# Mutating a nanobody against PqqD

The target is coenzyme PQQ synthesis protein D (PqqD) from Beggiatoa.

Target sequence: MTYPNYPKQIAVLSQQIDQEVVLHDPRTGKVYMLNPTASLIWSLCDGAHSTMDIVDTLQAQFRQTPDSLLITVEKTIAELTEYGLIQSAI

Starting nanobody, numbered sequentially along the chain: EVQLVESGGGLVQPGGSLRLSCAASGRTSGISAMGWFRQAPGKGRELVASIRWSSGSTYYPDSVEGRFTISRDNAKRMVYLQMNSLRAEDTAVYYCAAKLTGLFITVWGYWGQGTQVTVSS

In silico complex, binder last:
Amino acid sequence: MTYPNYPKQIAVLSQQIDQEVVLHDPRTGKVYMLNPTASLIWSLCDGAHSTMDIVDTLQAQFRQTPDSLLITVEKTIAELTEYGLIQSAI
Amino acid sequence: EVQLVESGGGLVQPGGSLRLSCAASGRTSGISAMGWFRQAPGKGRELVASIRWSSGSTYYPDSVEGRFTISRDNAKRMVYLQMNSLRAEDTAVYYCAAKLTGLFITVWGYWGQGTQVTVSS
């Protein structure tokens, strides 16, 4: 699964729930729940952050090593992309 | 495969109460939580209560905290939503839903057909 170098969210309806978020994809009608880690990563998928920019931004909030956090960020973005929640790369 | 059937909706005056029921049948392996969503006309679906399947831990958004209570009866495979102190803004179609197991992103993959709740004087 490939994903954009600067991932950007699609337009969704969202509901913040403590540290988690519920996403409604109006195109498909599907509803997703992002855990606290995925919610933070999702919030930085604005088209202006690379995966490393996301890691750097989140590092202070995570006890993981930078390499371990990068794997987490990459897996999360890959899942978001597979569900069609990230805009396609140009 | 899971089937969900809601009941208990209806018309109620402001300040009143209703109890919604959700019967779950089929294979429930792979479900991590059950929840109630509501959808008012022209709005998205809002989660109003959830309960983790294994632990029984519950969640409510601020809009219903203290007024709504989700509970389960594992022997009957039922999930309930007790709604108290109902307000006009609680008017919506209420859906029972089941969340599939996942790590970072999970899908609410099973839905009932919905039951109408109308709060009107």
């Amino acid at each position: 699964m490939t994903y954009p170098n600067y991932p950007k969210q699609i337009a969704v309806l969202s509901q913040q729930i403590d540290q988690e978020v519920v996403l409604h994809d109006p195109r498909t009608g599907k509803v997703y729940m992002l855990n606290p880690t995925a919610s933070l990563i999702w919030s930085l998928c604005d088209g202006a952050h690379s995966t490393m920019d996301i890691v750097d931004t989140l590092q202070a909030q995570f006890r993981q090593t930078p390499d371990s956090l990068l794997i987490t960020v990459e897996k999360t973005i890959a899942e978001l992309t597979e569900y069609g929640l990230i805009q396609s790369a140009i | 495969e899971v089937q969900l059937v809601e009941s208990g909706g209806g018309l109620v005056q402001p300040g009143g109460s209703l109890r919604l029921s959700c019967a779950a049948s089929g294979r429930t392996s792979g479900i991590s939580a059950m929840g109630w969503f509501r959808q008012a006309p022209g709005k998205g679906r809002e989660l109003v209560a959830s309960i983790r399947w294994s632990s029984g831990s519950t969640y409510y958004p601020d809009s219903v905290e203290g007024r709504f209570t989700i509970s389960r009866d594992n022997a009957k495979r039922m999930v309930y939503l007790q709604m108290n102190s109902l307000r006009a803004e609680d008017t919506a179609v209420y859906y029972c839903a089941a969340k599939l197991t996942g790590l970072f992103i999970t899908v609410w993959g099973y839905w009932g057909q919905g039951t109408q709740v109308t709060v009107s004087s």

All structures and binding changes described here come from computer prediction, with none measured in the lab.

## F104Y/T106H

With F104Y/T106H in place, the binder is predicted to outbind the starting design. Both positions lie in CDR3, the nanobody's third binding loop. Y104, like F104, forms a backbone-to-backbone hydrogen bond with target N35 and packs against the helical target residues T37 and T72. H106 keeps the backbone bond that T106 makes to target M33, and binder W108 gains contact with M33.

The mutated positions keep their partners, so the source of the gain is unclear, and neither mutation can be credited alone. The pair is carried forward, making this variant the parent sequence.

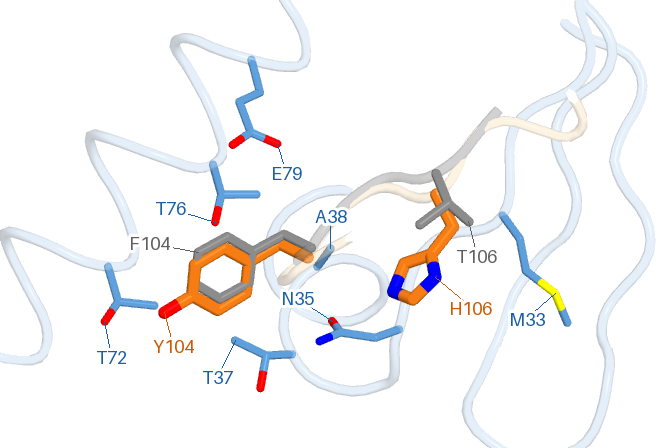
F104Y/T106H near target M33, N35, T37 and T72, with old side chains in gray, new ones in orange and target residues in blue. The close-ups each come from a single predicted structure, whose polar contacts are dashed; the text follows the consensus of the predictions, so the two can differ.

## Y104H

The predicted grip of the Y104H variant on the target tightens. Histidine keeps the backbone bond to target N35 and the contact with T37, gives up T72, and adds both packing and a further hydrogen bond to N35. In the framework, binder R45 now rests against target H24.

Histidine's compact ring can donate or accept hydrogen bonds, which plausibly suits a polar neighbor such as asparagine. H104 joins the parent sequence.

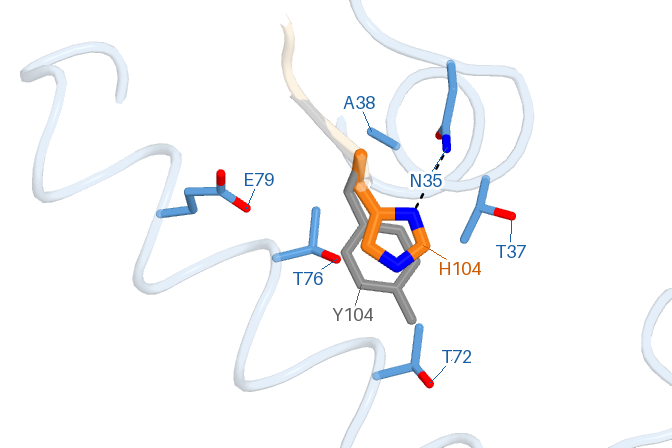
Y104H beside target N35, T37 and T72.

## H106S

With H106S applied, binding to the target is predicted to be enhanced. Serine makes the same backbone bond to target M33 as histidine, and nothing else changes among the contacts, so they do not explain the gain. Position 106 holds this target strand through its main chain, and a small side chain may simply be easier to accommodate. S106 is kept.

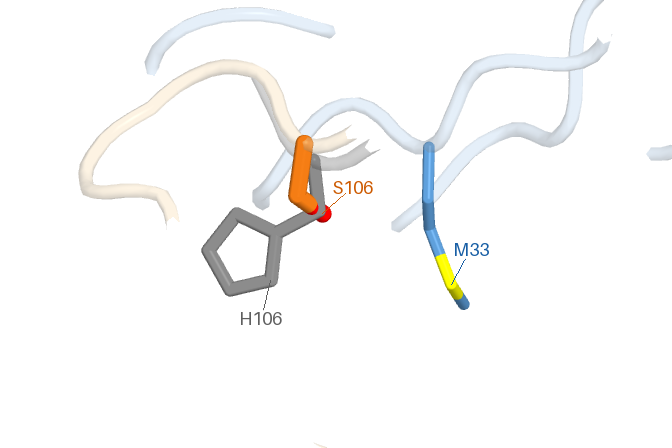
H106S next to target M33.

## H104G/I105T

The binder with H104G/I105T is a far weaker predicted hit than the parent sequence. Glycine at 104 retains only the backbone bond to target N35. Next door, binder I105 normally nestles among target Y32 and L34, on a strand, and E79, L80 and Y83, on a helix. Threonine reaches most of these and hydrogen-bonds to E79, but loses L80.

Removing the histidine ring and placing a hydroxyl in a largely hydrophobic pocket could each be costly, and this variant cannot separate the two. Neither is kept.

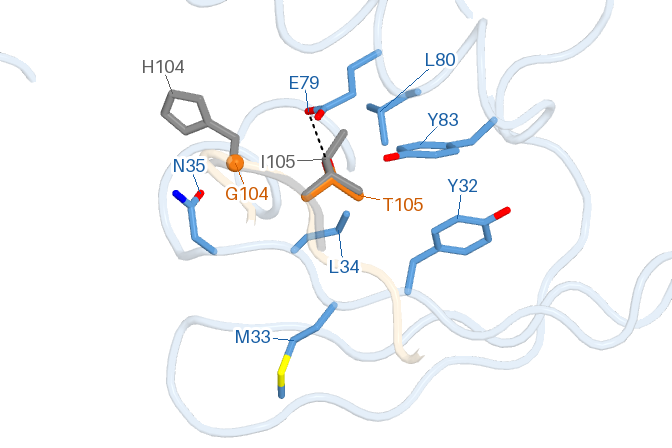
H104G/I105T among target Y32, L34, N35, E79, L80 and Y83.

## I105F

I105F yields a binder that is expected to grip the target far less firmly than the parent sequence. The prediction finds no reliable placement for it, so there are no new contacts to interpret. Phenylalanine is hydrophobic, like isoleucine, but its broad, rigid ring probably does not fit between the target's strand and helix. I105 stays.

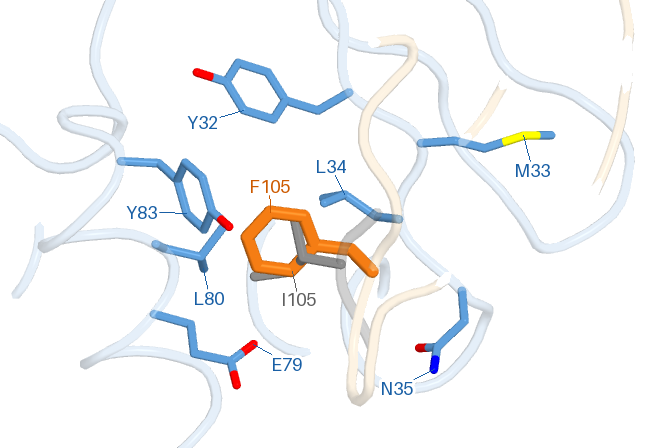
I105F with target Y32, L34, E79, L80 and Y83.

## Y59R/L103T

With Y59R/L103T in place, the binder appears in the prediction to outbind the parent sequence. In CDR2, Y59 packs against target I17, whereas arginine forms salt bridges with the nearby acidic residues D18 and E20. In CDR3, L103 makes a backbone hydrogen bond to target N35, whereas threonine hydrogen-bonds to E79. Binder L47 also gains contact with target V22, while W108 loses M33.

Both new side chains offer polar partners to acidic groups on the target, which is chemically sensible, but their separate contributions are unknown. Both enter the parent sequence.

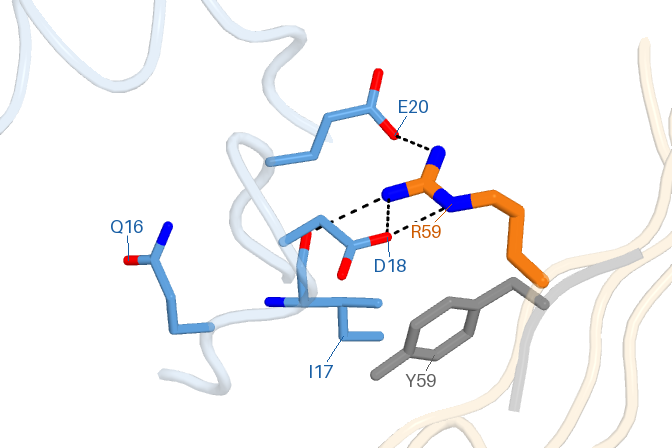
Y59R near target I17, D18 and E20.

## T103D

The modelled grip of the T103D variant neither tightens nor loosens appreciably. Aspartate gives up the hydrogen bond to target E79 and forms a salt bridge with target K75. With both an acid and a base within reach, position 103 seems able to trade one polar interaction for another at little cost. The parent sequence keeps T103.

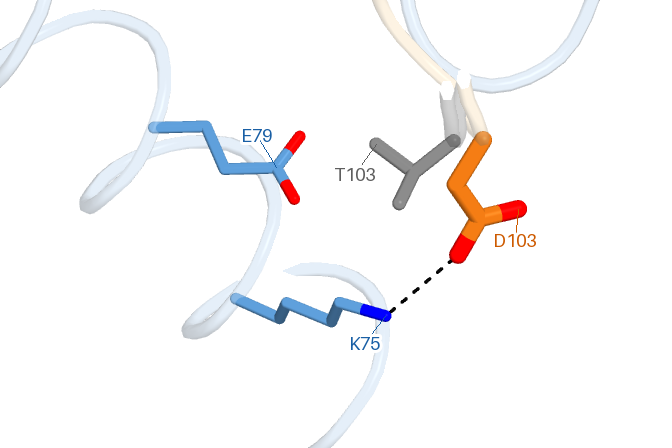
T103D with target K75 and E79.

## K99N

With K99N applied, predicted binding is maintained. K99, in CDR3, packs against target M33, as lysine's long hydrocarbon stem allows. The shorter asparagine only grazes M33, while binder W108 picks up contact with target Y32. Either the lysine contact is worth little or the new packing offsets its loss. K99 is retained.

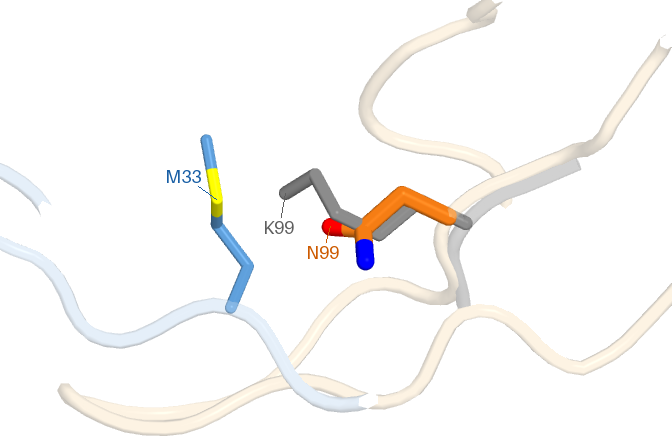
K99N beside target M33.

## I105P/S106N

The binder with I105P/S106N is predicted to be a much weaker hit than the parent sequence, and its position on the target is uncertain. The mutations replace both the isoleucine that fills the pocket and the serine whose backbone pairs with target M33. Proline restricts the main chain and lacks an amide hydrogen, so it could distort this stretch of CDR3, although asparagine may share the blame. Both are discarded.

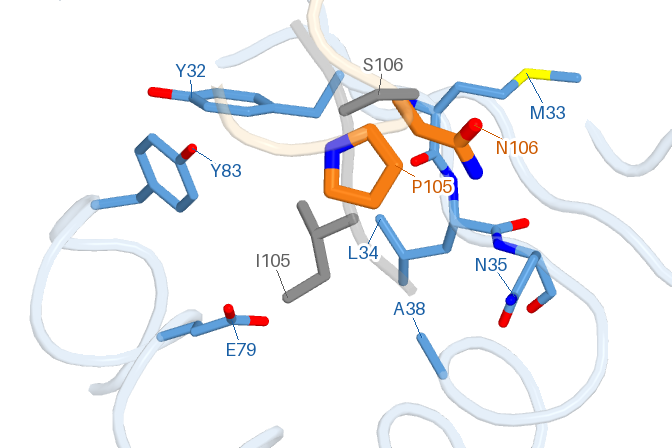
I105P/S106N, laid onto the parent sequence's pose, near target Y32, M33, L34 and Y83.

## I105V

I105V yields a binder that is computed to grip the target about as firmly as the parent sequence. Valine still packs against target Y32, E79, L80 and Y83. It loses L34 but adds a backbone hydrogen bond to E79, and binder W108 gains contact with Y32.

Valine is one carbon shorter than isoleucine and shares its branched, nonpolar character, which is probably why the pocket accepts it. With no clear gain, I105 stays.

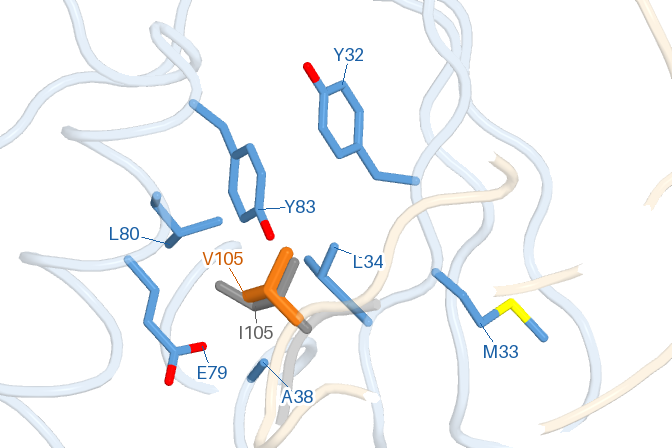
I105V among target Y32, L34, E79, L80 and Y83.

## I105E

With I105E in place, the binder is predicted to underperform the parent sequence by a wide margin. Glutamate makes no lasting contact with the target. The disruption spreads: binder K99 loses target M33, T103 loses its bond to E79, and H104 loses its backbone bond to N35, although W108 gains M33.

Burying a charge in a mostly nonpolar pocket is expensive, and target E79 would likely repel it too. The mutation is dropped.

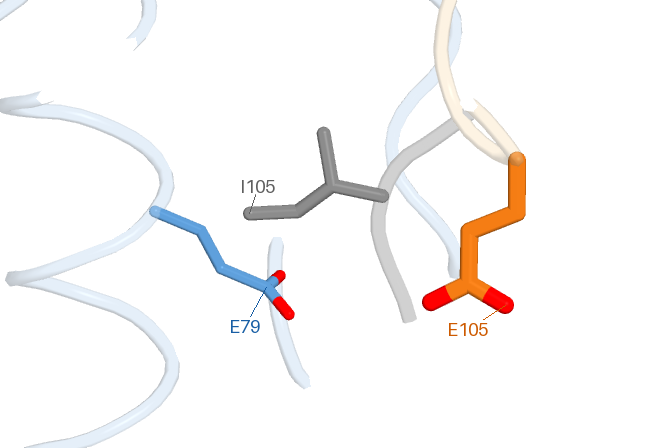
I105E near target E79, with the old binder laid onto the new pose.

## R59K

The R59K variant's grip on the target is predicted to stay about the same. Lysine preserves the salt bridge to target E20 but not the one to D18. Arginine's broad guanidinium group can span two carboxylates more readily than lysine's single amino group, yet the second bridge seems to add little here. R59 remains.

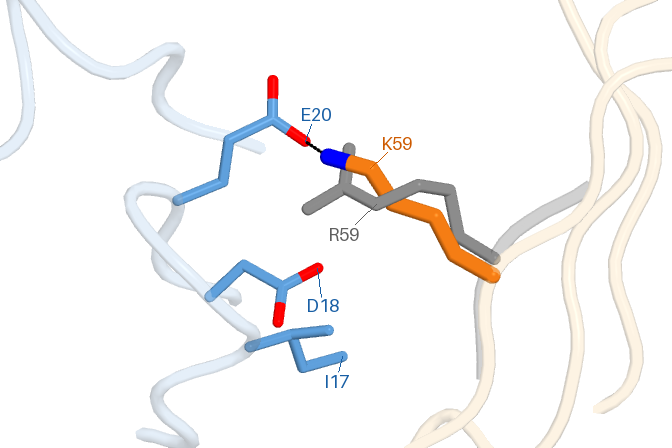
R59K beside target D18 and E20.

## S106K/W108I

With S106K/W108I applied, predicted binding is sharply reduced, and no dependable arrangement of the complex emerges. In the parent sequence, the backbones of S106 and W108 bond to target M33 and V31, laying CDR3 along the target strand, and W108 also packs against V31.

Isoleucine could in principle make the same backbone bond, but it offers much less surface than tryptophan. That loss, the long lysine at 106, or both may unsettle the pairing. Neither mutation is adopted.

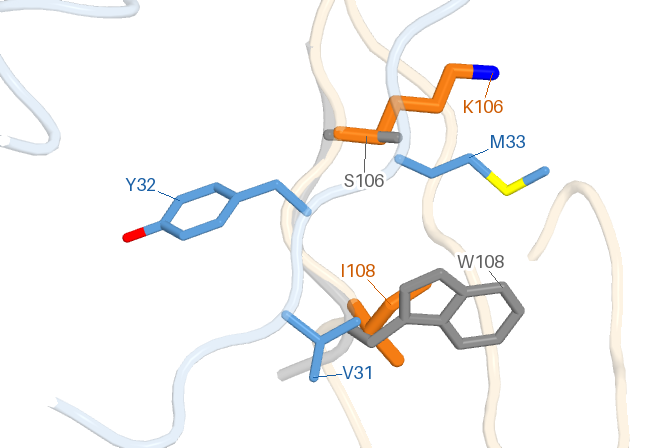
S106K/W108I along target V31, Y32 and M33.

## K99R

The binder with K99R is a comparable predicted hit to the parent sequence. Arginine packs against target M33 just as lysine does, consistent with their similar length and charge. Since asparagine is also tolerated, position 99 appears undemanding. K99 is left in place.

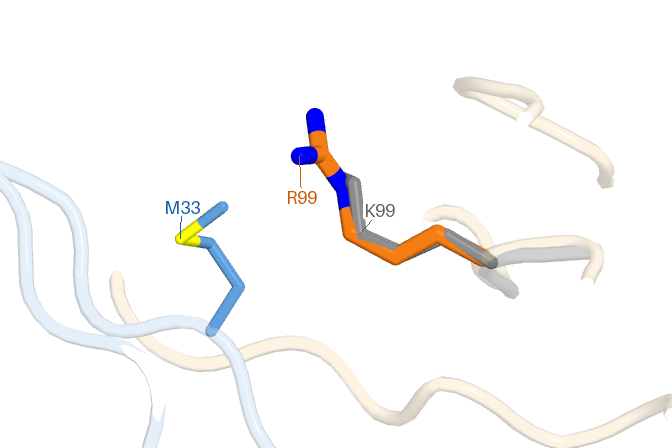
K99R beside target M33.

## I105G

I105G yields a binder with a far looser predicted grip than the parent sequence. Glycine has no side chain to fill the pocket and only brushes target N35 and E79. Binder H104 stops packing against N35, and framework R45 loses both its packing and its backbone hydrogen bond to target H24, while W108 gains M33.

Losses this far from the mutation suggest that I105 helps seat the whole nanobody, though glycine's flexibility may also contribute. I105 is retained.

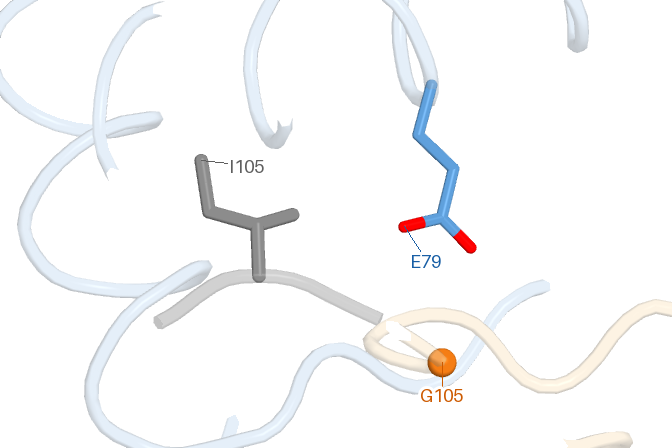
I105G near target E79, with the old binder laid onto the new pose.

## S106T/W108G

With S106T/W108G in place, the binder is expected to fall far short of the parent sequence, and the prediction cannot place it with confidence. Threonine at 106 supports the backbone bond to target M33 in the starting design. Suspicion therefore falls more on W108G, which removes the ring that packs against target V31 and makes the backbone more flexible. This remains an inference, since position 108 is not changed alone. Both mutations are set aside.

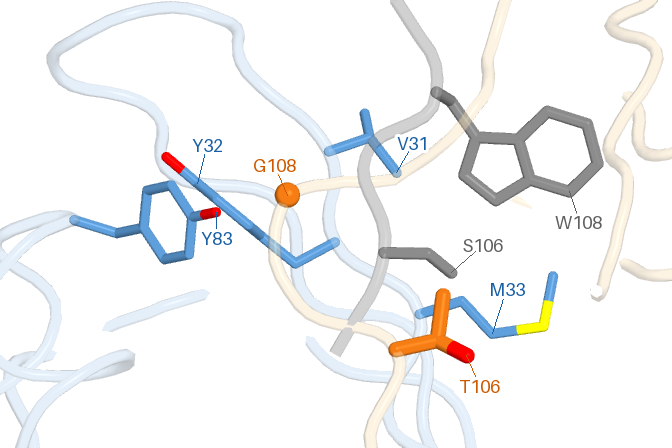
S106T/W108G with target V31, Y32, M33 and Y83.

## R59G

The computed grip of the R59G variant is essentially unchanged. Glycine loses the salt bridges to target D18 and E20 and makes no steady contact of its own, while binder W108 gains contact with target M33.

The bridges thus look dispensable, perhaps because exposed charges are nearly as well satisfied by water. This also cautions against crediting them for the gain from Y59R/L103T. The parent sequence keeps R59.

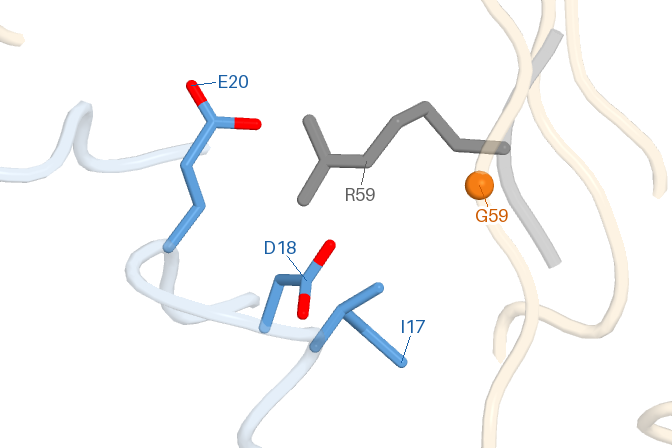
R59G near target I17, D18 and E20.

## S106R/V107I

With S106R/V107I applied, predicted binding is reduced. R106 keeps the backbone bond to target M33, and I107 packs against target Y32 and Y83 just as V107 does, so the contacts offer no explanation. Both side chains are larger and may crowd the loop, which would agree with serine doing better than histidine at 106, but either could be responsible. Neither is kept.

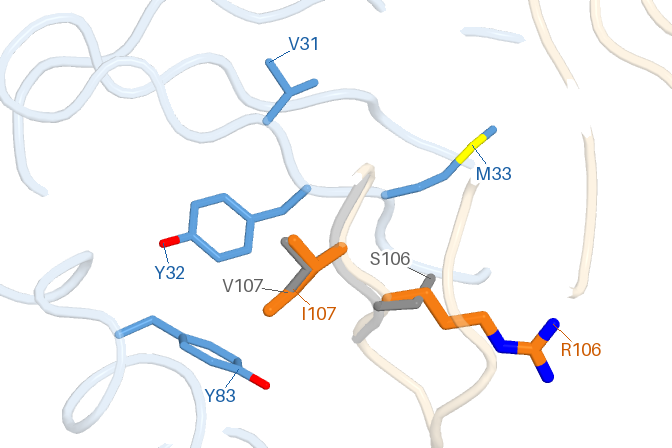
S106R/V107I with target Y32, M33 and Y83.

## The resulting design

The best design carries Y59R/L103T/F104H/T106S relative to the start. It is predicted to bind far better than the starting nanobody, and its interface is modelled with confidence.

Final sequence: EVQLVESGGGLVQPGGSLRLSCAASGRTSGISAMGWFRQAPGKGRELVASIRWSSGSTRYPDSVEGRFTISRDNAKRMVYLQMNSLRAEDTAVYYCAAKLTGTHISVWGYWGQGTQVTVSS

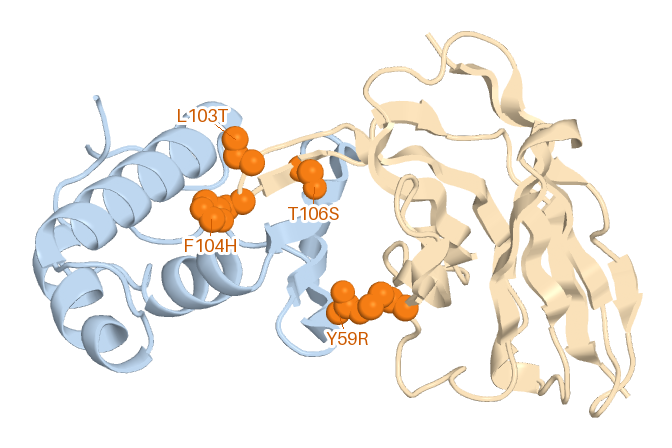
The whole final complex, with the target in pale blue, the binder in pale orange and the side chains that differ from the start as orange spheres.

## What PqqD wants from a binder

The predictions favor a CDR3 that runs along the target's strand, with the backbones of binder positions 104, 106 and 108 bonded to target N35, M33 and V31. The framework supports it: binder F37 and W111 pack against target V31, R45 meets H24, E46 meets Q15, and L47 contacts Q15, I17 and V22.

The clearest preference is at binder position 105, where the pocket formed by target Y32, L34, E79, L80 and Y83 favors a branched aliphatic side chain, isoleucine or valine. Around it, the predictions favor histidine at 104 to engage target N35 and a small serine at 106. Valine at 107 and tryptophan at 108 are worth keeping, although they are only ever changed alongside position 106.

The edges are more permissive. Predicted binding is similar with arginine, lysine or glycine at 59, with lysine, arginine or asparagine at 99, and with threonine or aspartate at 103.

The main things to avoid are a bulky ring, an acidic side chain or glycine at 105, each of which alone causes a large predicted loss. Threonine or proline at 105, glycine at 104, long basic residues at 106 and replacements for W108 also look risky, though that evidence comes only from paired mutations.